# Nanobody design against an LpdD-like protein

The target was the LpdD-like chaperone-like domain-containing protein from Candidatus Hadarchaeia.

Target sequence: MEESCLRISVGKGKHRVQLALLLAGKDIVTVISGGDHPHVGAVAVAISRPSRKNPDKLSATSSTFTLVGHKDDVVAKSASEELARELNRVVVVSAGIHLNNASEIDIQELVQNSQRAVKKAINILKKRTDLKS

Starting nanobody, numbered sequentially rather than by an antibody scheme: QVQLQESGGGLVQAGGSLRLSCAASGNISRIVWAGWYRQAPGKEREFVASIIFGGLTFYADSVKGRFTISRDNAKNTVYLQMNSLKPEDTAVYYCAVIVTNYISDNDDYFYWGQGTQVTVSS

Co-folded model of the target and the binder:
């Protein structure tokens, strides 16, 4: 495997989420971590396929393995499906976000920052980006 | 620090081909992402194609099958081969690169070229 790694950081302080995206040949391996104790809480694998309802669009099929808690599995599943659909590749996502004594607002911020990191990765790789000169 | 020089634009008849080049120079250790965008008069700048480290490529639906992005790592140069050109492809084409593998919220991570005009006559 080559040194093909893109790292994205979203948010500040205890709400910071980091995304690392690596290539395994033409497939994608992504790690999403955040909070004060990054770890592996869940892993999801997704593949793209034509949508059954609209064959001109892509959808994704995923499988998720949960190690701890349900929030990491939701992040891993959502990220793997969005990445696979948008990039048309096999995608693995490991998610591990933990914050001691997290309030409900802290959890929402971490999940939102995870979603923002995934969208930024997609925008860099294939879609519209900020066009500053 | 990083400078991009685009070339290869011009006037071509519909159905024709052009090859755009984007040569990067300056303090560059590596290019992790390179891409082409275009802007037609009165329209927003739009994504055309990109290539990342390891050779993975992405294309806008409007150019798939007609355009091919490639790179020459030894020359720090990115190419866009444009075949089967249509009048709708008329635009200023901009090269862009990312020379860092770490991106945060507040970073401006793109270096942009000045653009090269492509005009496709019917």
């Amino acid at each position: 495997m080559e040194e093909s790694c893109l790292r994205i950081s979203v948010g500040k302080g205890k709400h910071r989420v980091q995304l690392a995206l690596l290539l395994a040949g033409k497939d994608i391996v992504t790690v999403i971590s955040g909070g004060d104790h990054p770890h592996v809480g869940a892993v999801a694998v997704a593949i793209s396929r034509p949508s059954r309802k609209n064959p001109d669009k892509l959808s994704a099929t995923s499988s998720t393995f949960t190690l701890v808690g349900h929030k990491d599995d939701v992040v891993a599943k959502s990220a793997s499906e969005e990445l696979a659909r948008e990039l048309n590749r096999v995608v693995v996502v490991s998610a591990g976000i933990h914050l001691n004594n997290a309030s409900e607002i802290d959890i929402q911020e971490l999940v939102q920052n995870s979603q923002r990191a995934v969208k930024k990765a997609i925008n860099i790789l294939k879609k519209r980006t900020d066009l500053k000169s | 620090q990083v400078q991009l020089q685009e070339s290869g634009g011009g006037l071509v008849q519909a159905g024709g081909s052009l090859r755009l080049s984007c040569a990067a120079s300056g303090n560059i250790s590596r290019i992790v992402w390179a891409g082409w965008y275009r802007q037609a008069p009165g329209k927003e700048r739009e994504f055309v194609a990109s290539i990342i480290f390891g050779g993975l490529t992405f294309y806008a639906d409007s150019v798939k099958g007609r355009f091919t992005i490639s790179r020459d790592n030894a020359k720090n140069t990115v190419y866009l081969q444009m075949n089967s050109l249509k009048p709708e492809d008329t635009a200023v084409y901009y090269c862009a690169v990312i020379v860092t593998n770490y991106i945060s919220d507040n970073d401006d991570y793109f270096y942009w070229g000045q653009g090269t005009q492509v005009t496709v006559s019917s």

All structures and outcomes below were computed predictions, plausible but never verified by measurement.

## CDR2 and CDR3

Mutant 1 was Phe53→Tyr + Asp108→Glu. In the binder's CDR2, Phe53 had rested against target Ser4, while Asp108 in CDR3 had grazed target Lys132. This pair was predicted to underperform the starting design by a wide margin. No reliable binding arrangement emerged, so contacts could not explain the loss. The starting sequence remained the working design, the one on which further changes were made.

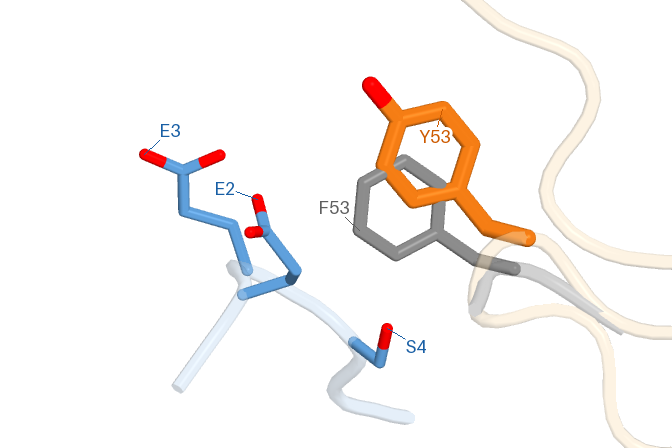
Phe53→Tyr is overlaid on the earlier pose near target Glu2, Glu3 and Ser4, with the old side chain gray, the new one orange and target residues blue. These views use one predicted model apiece and draw its polar contacts as dashes; the text follows the consensus of the predictions, so the two can differ.

Mutant 2 was Ile52→Val + Ser104→Arg + Asp105→Ser. Ile52 had contacted target Leu23 and Leu125, and Ser104 had brushed target Ser9 and Lys120. Asp105 had lain against target Val10, hydrogen-bonding to the backbone at Ser9 and Gly11. The predicted effect was much weaker binding. The nanobody could not be placed with confidence, perhaps because it had lost hydrophobic bulk and gained positive charge near a target lysine.

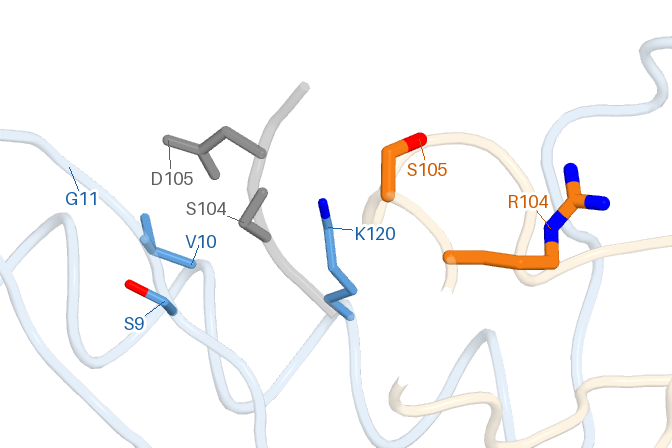
Asp105→Ser + Ser104→Arg is overlaid on the earlier pose beside target Ser9, Val10, Gly11 and Lys120.

Mutant 3 combined Phe58→Tyr + Ile103→Thr + Asp105→Asn. Phe58 had sat against target Leu87, Leu125 and Lys126. Ile103, like Asp105, had paired with a target strand, bonding to the backbone of Arg7 and Ser9, and it also touched target Ile124. Relative to the working design, the mutant was expected to bind far worse. Its placement was uncertain, possibly because polar threonine made a poor partner for Ile124.

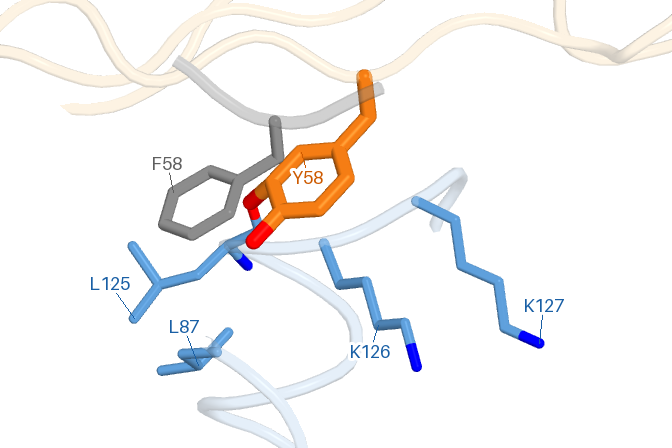
Phe58→Tyr is shown with target Leu87, Leu125, Lys126 and Lys127.

Mutant 4 was Arg30→Tyr + Phe53→Tyr + Phe58→Leu. Arg30 in CDR1 had just reached target Glu3, Phe53 had met target Ser4, and Phe58 had covered target Leu87 and Leu125. In the prediction, this set fell far below the working design. No dependable complex formed. Phe53→Tyr had now appeared in two losses, though never alone.

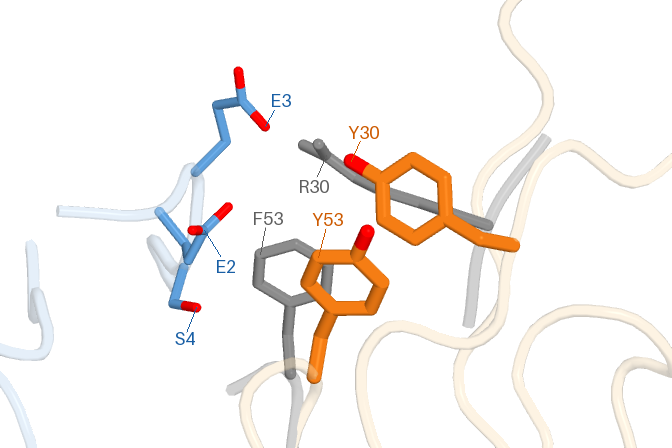
Phe53→Tyr + Arg30→Tyr is overlaid on the earlier pose near target Glu2, Glu3 and Ser4.

Mutant 5 was Phe58→Tyr + Tyr102→Trp + Ser104→Ala. Tyr102 had lain over target Arg7 and Ser9 and hydrogen-bonded to Arg16; Phe58 had covered the target leucines, and Ser104 had made only glancing contact. The computed effect was neither stronger nor weaker binding, and the changes were not kept. Trp102 spread across target Arg7, Ile8, Ser9 and Gln18, and the Ala104 backbone bonded to target Lys120. Tyr58 made little contact, however, and binder Ser50 lost its bond to target Leu125. Gains in CDR3 may have offset losses around CDR2.

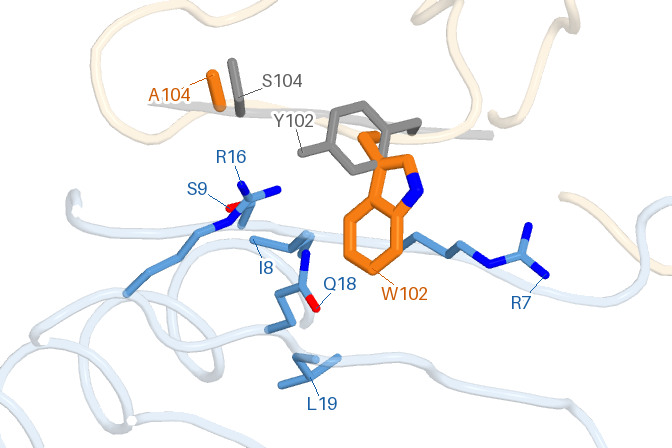
Tyr102→Trp + Ser104→Ala is shown with target Arg7, Ile8, Ser9, Arg16 and Gln18.

Mutant 6, Arg30→Gly + Phe58→Asp + Asp105→Asn, replaced residues that had adjoined the target's Glu3, leucine patch and strand, respectively. Relative to the working design, it was predicted to bind much worse. The model found no convincing fit. Burying a carboxylate against leucines is costly and probably contributed.

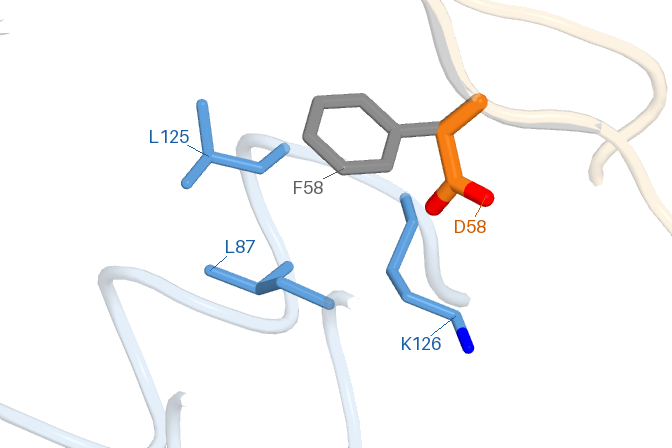
Phe58→Asp is overlaid on the earlier pose against target Leu87, Leu125 and Lys126.

Mutant 7 was Ser50→Phe + Ile52→Tyr + Tyr102→Glu. Ser50 had hydrogen-bonded to the backbone of target Leu125, Ile52 had leaned on the same leucine, and Tyr102 had covered target Arg7. These substitutions were predicted to underperform the working design severely. No trustworthy pose resulted, and the two new rings may have crowded Leu125.

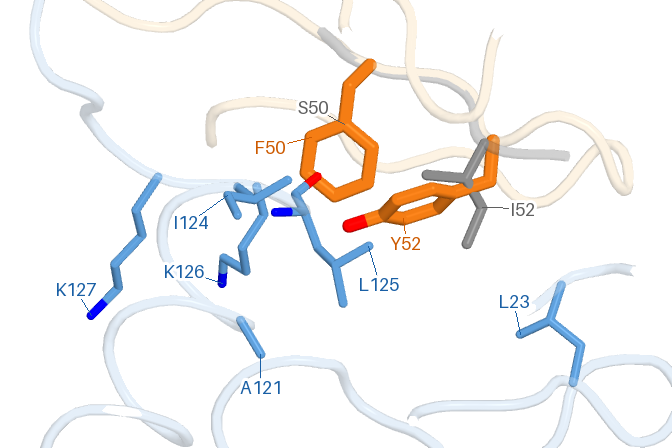
Ile52→Tyr + Ser50→Phe is overlaid on the earlier pose near target Leu23, Ile124, Leu125 and Lys126.

Mutant 8 was Phe58→Arg + Asp105→Glu + Tyr109→Asp. The old residues had touched the target's leucine patch, strand and helix residue Ile124, respectively. The expected effect was weaker binding. The geometry was unresolved, but replacing two aromatic contacts with charges was a plausible cause.

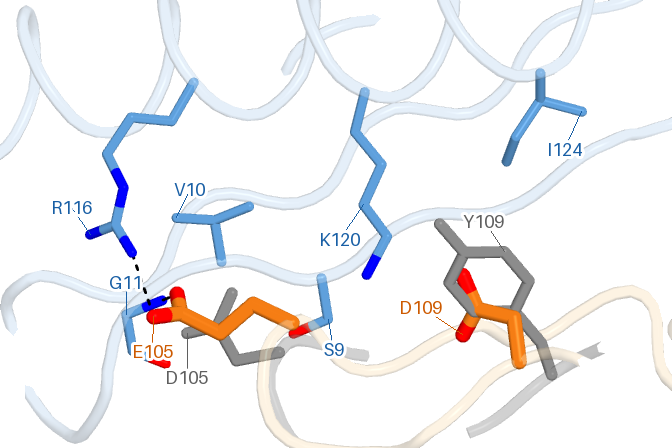
Asp105→Glu + Tyr109→Asp is shown with target Ser9, Val10, Arg116, Lys120 and Ile124.

## Along the target's strand

Mutant 9 was Ile52→Leu + Tyr102→Glu. Ile52 had touched target Leu23 and Leu125, and Tyr102 had engaged target Arg7, Ser9 and Arg16. Relative to the working design, this mutant was predicted to bind better, and it took over that role. Leu52 kept the same partners, Glu102 formed a salt bridge with target Arg7, and binder Leu56 reached target Ile28. Charge pairing may have helped, although neither change was isolated. In hindsight, mutant 7 had probably suffered from its CDR2 changes.

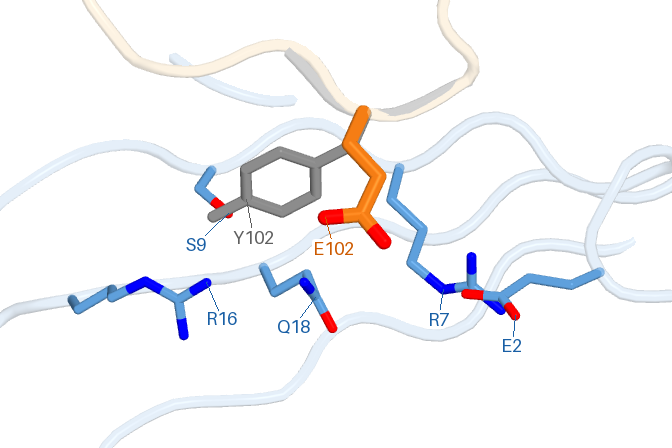
Tyr102→Glu is shown with target Arg7, Ser9, Arg16 and Gln18.

Mutant 10 was Val99→Thr + Ser104→Gln + Asp105→Glu. Val99 had made no lasting contact, and Ser104 had skimmed target Ser9 and Lys120. Asp105 had held target Ser9 and Val10, by now with a salt bridge to Arg116. The set was predicted to outperform the working design and was carried forward. Thr99 and Gln104 added no contacts, whereas Glu105 kept the aspartate's and added hydrogen bonds to target Gly11 and Lys120. The longer acid may have fitted this basic site better.

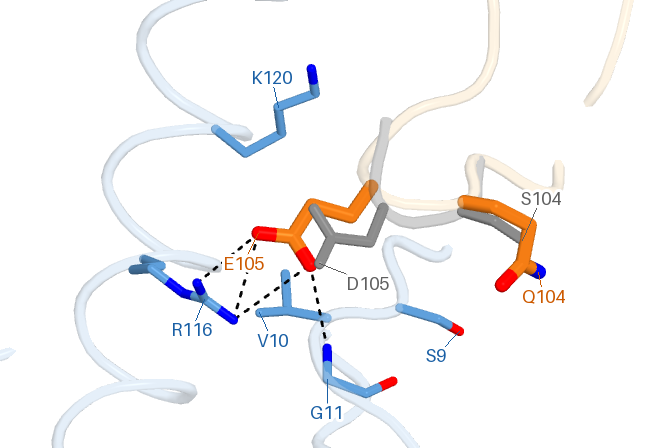
Asp105→Glu + Ser104→Gln is shown with target Ser9, Val10, Gly11, Arg116 and Lys120.

Mutant 11 was Trp33→Arg + Asn101→Leu + Tyr109→Phe. Trp33 in CDR1 had covered target Ile124 and Leu125, and Asn101 had bonded to the target backbone at Cys5 and Arg7. Tyr109 had touched target Ile124 and hydrogen-bonded to Lys120. The modelled effect was weaker binding. Arg33 retained only a bond to the Ile124 backbone, Leu101 lost the Cys5 bond, and Phe109 disengaged. Losing the indole ring, the amide or the hydroxyl could each have mattered.

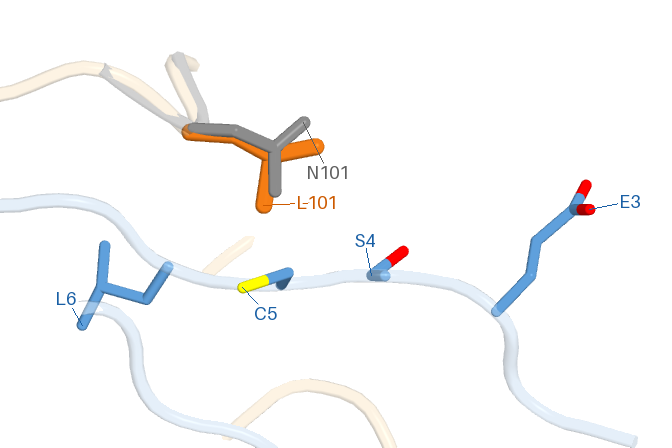
Asn101→Leu is shown with target Glu3, Ser4, Cys5 and Leu6.

## The target's C-terminal helix and neighbouring surfaces

Mutant 12 was Arg30→Ser + Tyr109→Gly. In the working design, Arg30 had formed a salt bridge with target Glu3, and Tyr109 had lain on target Lys120 and Ile124. Relative to that design, the mutant was expected to bind far worse. Ser30 only brushed target Ser4, and Gly109 made no stable contact, suggesting that the small replacements could not span the gaps.

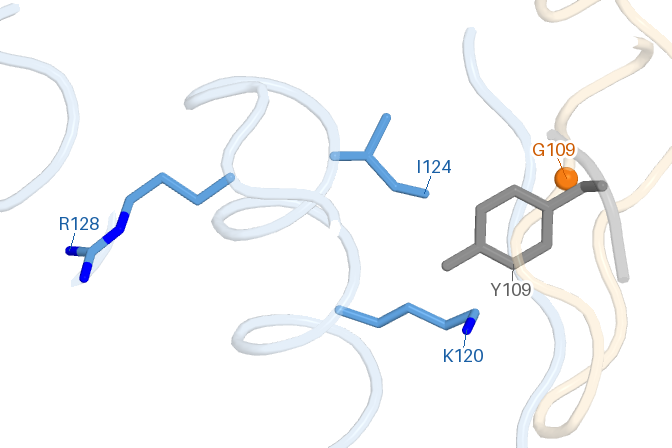
Tyr109→Gly is shown with target Lys120, Ile124 and Arg128.

Mutant 13 was Gly55→Ser + Gln104→Ser + Phe110→Leu. Neither Gly55 nor Phe110 had touched the target consistently, and Gln104 had grazed target Ser9. The set outperformed the working design in the prediction and replaced it. Leu110 settled against target Arg128 and both serines made light contact, while binder Trp33, Leu52 and Leu56 lost some packing. Leucine may have fitted beside Arg128 better than a rigid ring, but the contacts explained the gain only partly.

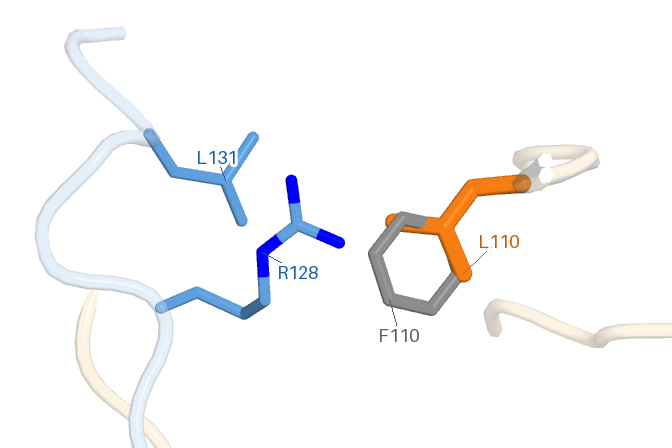
Phe110→Leu is shown with target Arg128 and Leu131.

Mutant 14 was Phe53→Glu + Leu56→Phe + Leu110→Val. Phe53 had nestled among target Ser4, Cys5, Leu6 and Leu23. Leu56 had touched target Leu23, Ile28 and Arg89, and Leu110 had met target Arg128. The predicted effect was weaker binding. Phe56 added contact with target Lys26, but Glu53 kept only Ser4, and Val110 scarcely reached Arg128. The lost packing probably outweighed the gain.

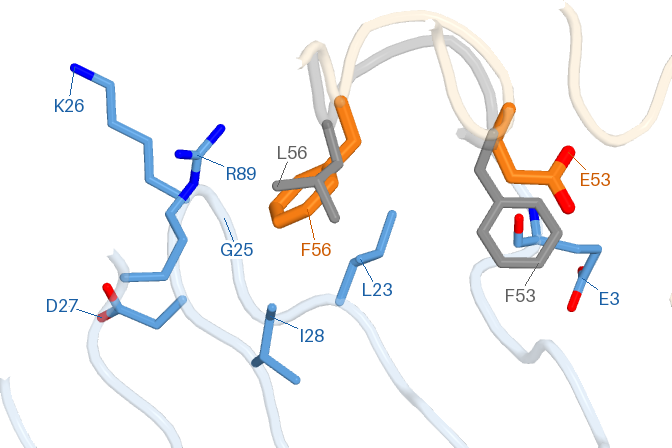
Leu56→Phe + Phe53→Glu is shown with target Glu3, Leu23, Lys26, Ile28 and Arg89.

Mutant 15 was Ser50→Arg + Leu56→Ser + Tyr109→Leu. Ser50 had bonded to target Leu125, Leu56 had covered target Leu23 and Ile28, and Tyr109 had lain against target Ile124 and Arg128. Relative to the working design, predicted binding was much worse. The model settled on no clear arrangement. Arginine may have been too large for the site, and serine too small and polar to replace leucine.

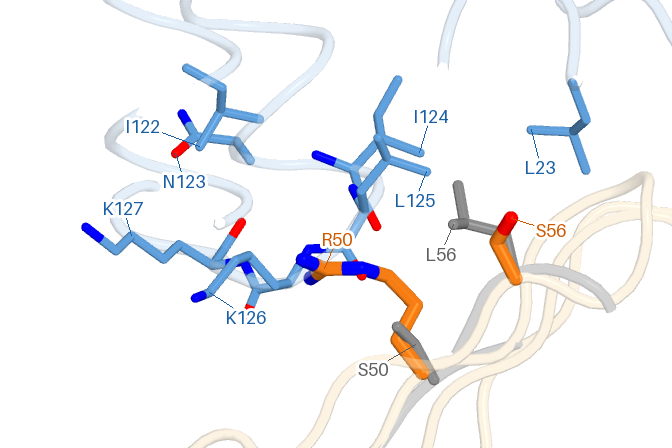
Ser50→Arg + Leu56→Ser is overlaid on the earlier pose near target Leu23, Ile124, Leu125 and Lys126.

Mutant 16, Ser50→Asp + Tyr109→Met + Leu110→Tyr, altered the partners of target Leu125, Ile124 and Arg128. This set was computed to fall far short of the working design. Its pose was unreliable too. Aspartate normally cannot donate a side-chain hydrogen bond as serine does, which may have spoiled the fit against the target backbone.

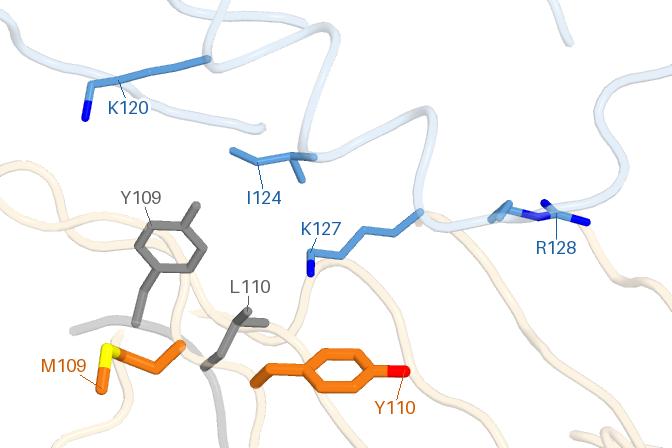
Tyr109→Met + Leu110→Tyr is shown with target Lys120, Ile124, Lys127 and Arg128.

Mutant 17 was Phe53→Pro + Tyr109→Glu. Phe53 had rested by target Leu6 and Leu23, and Tyr109 by target Ile124 and Arg128. The expected effect was much weaker binding. Pro53 touched only target Glu3, Glu109 found no steady partner, and the nanobody shifted, moving its Trp33 from target Ile124 to Arg128. The two rings had probably helped hold it in register.

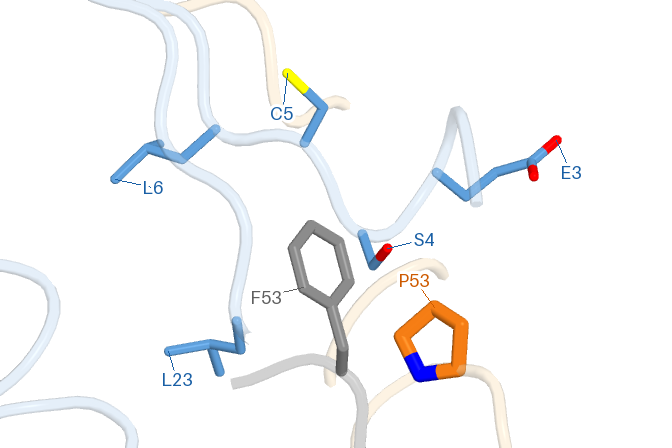
Phe53→Pro is shown with target Glu3, Ser4, Cys5, Leu6 and Leu23.

Mutant 18 was Ser104→Thr + Leu110→Lys. Ser104 had lightly touched target Ser9 and Lys120, and Leu110 had leaned on target Arg128. Relative to the working design, it was predicted to bind about the same and was not adopted. Thr104 behaved like serine, while Lys110 moved to target Thr129. Binder Trp33 gained contact with target Leu125 as binder Tyr109 lost its hydrogen bond to Arg128, so the effects may have cancelled.

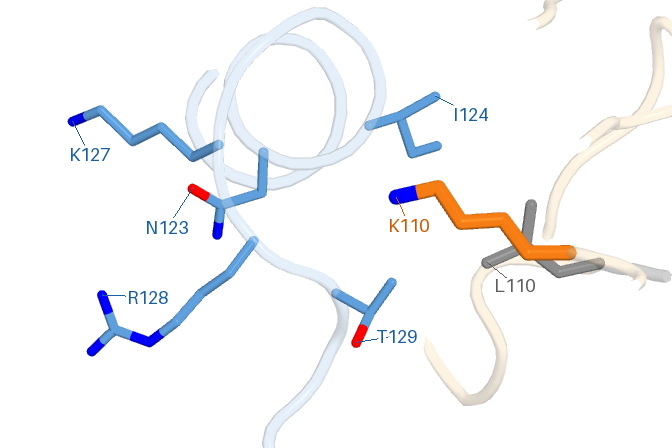
Leu110→Lys is shown with target Lys127, Arg128 and Thr129.

## The whole interface

The best design was mutant 13, which differed from the start by Ile52→Leu + Gly55→Ser + Val99→Thr + Tyr102→Glu + Asp105→Glu + Phe110→Leu. It was predicted to bind far better than the starting nanobody, through a confidently modelled interface.

Final sequence: QVQLQESGGGLVQAGGSLRLSCAASGNISRIVWAGWYRQAPGKEREFVASILFGSLTFYADSVKGRFTISRDNAKNTVYLQMNSLKPEDTAVYYCAVITTNEISENDDYLYWGQGTQVTVSS

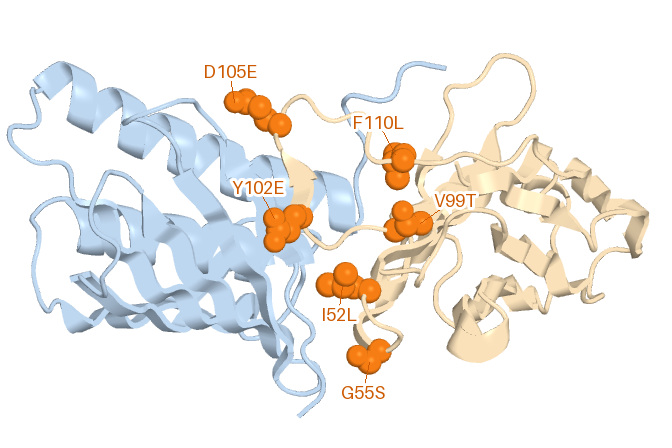
The final complex is shown with the target pale blue, the binder pale orange and the side chains that differ from the start as orange spheres.

Because changes always came in groups, preferences at single positions were inferences. The predictions favored a CDR3 whose backbone paired with target Arg7 and Ser9 through binder Asn101, Ile103 and Glu105. Glutamates at binder positions 102 and 105 suited target Arg7 and Arg116, while binder position 104 tolerated several uncharged residues.

Around the target's helix, they favored binder Trp33 and Tyr109 on Ile124, a small Ser50 bonding to the Leu125 backbone, and Leu110 beside Arg128, though lysine was tolerated there. CDR2 did best with hydrophobic Leu52, Phe53, Leu56 and Phe58 covering target Leu6, Leu23, Ile28, Leu87 and Leu125.

The predictions disfavored bulk or charge at binder position 50, charge at 58 and removal of the acid at 105. Every mutant that replaced binder Phe53 or Tyr109, even with another aromatic residue, was predicted to bind worse.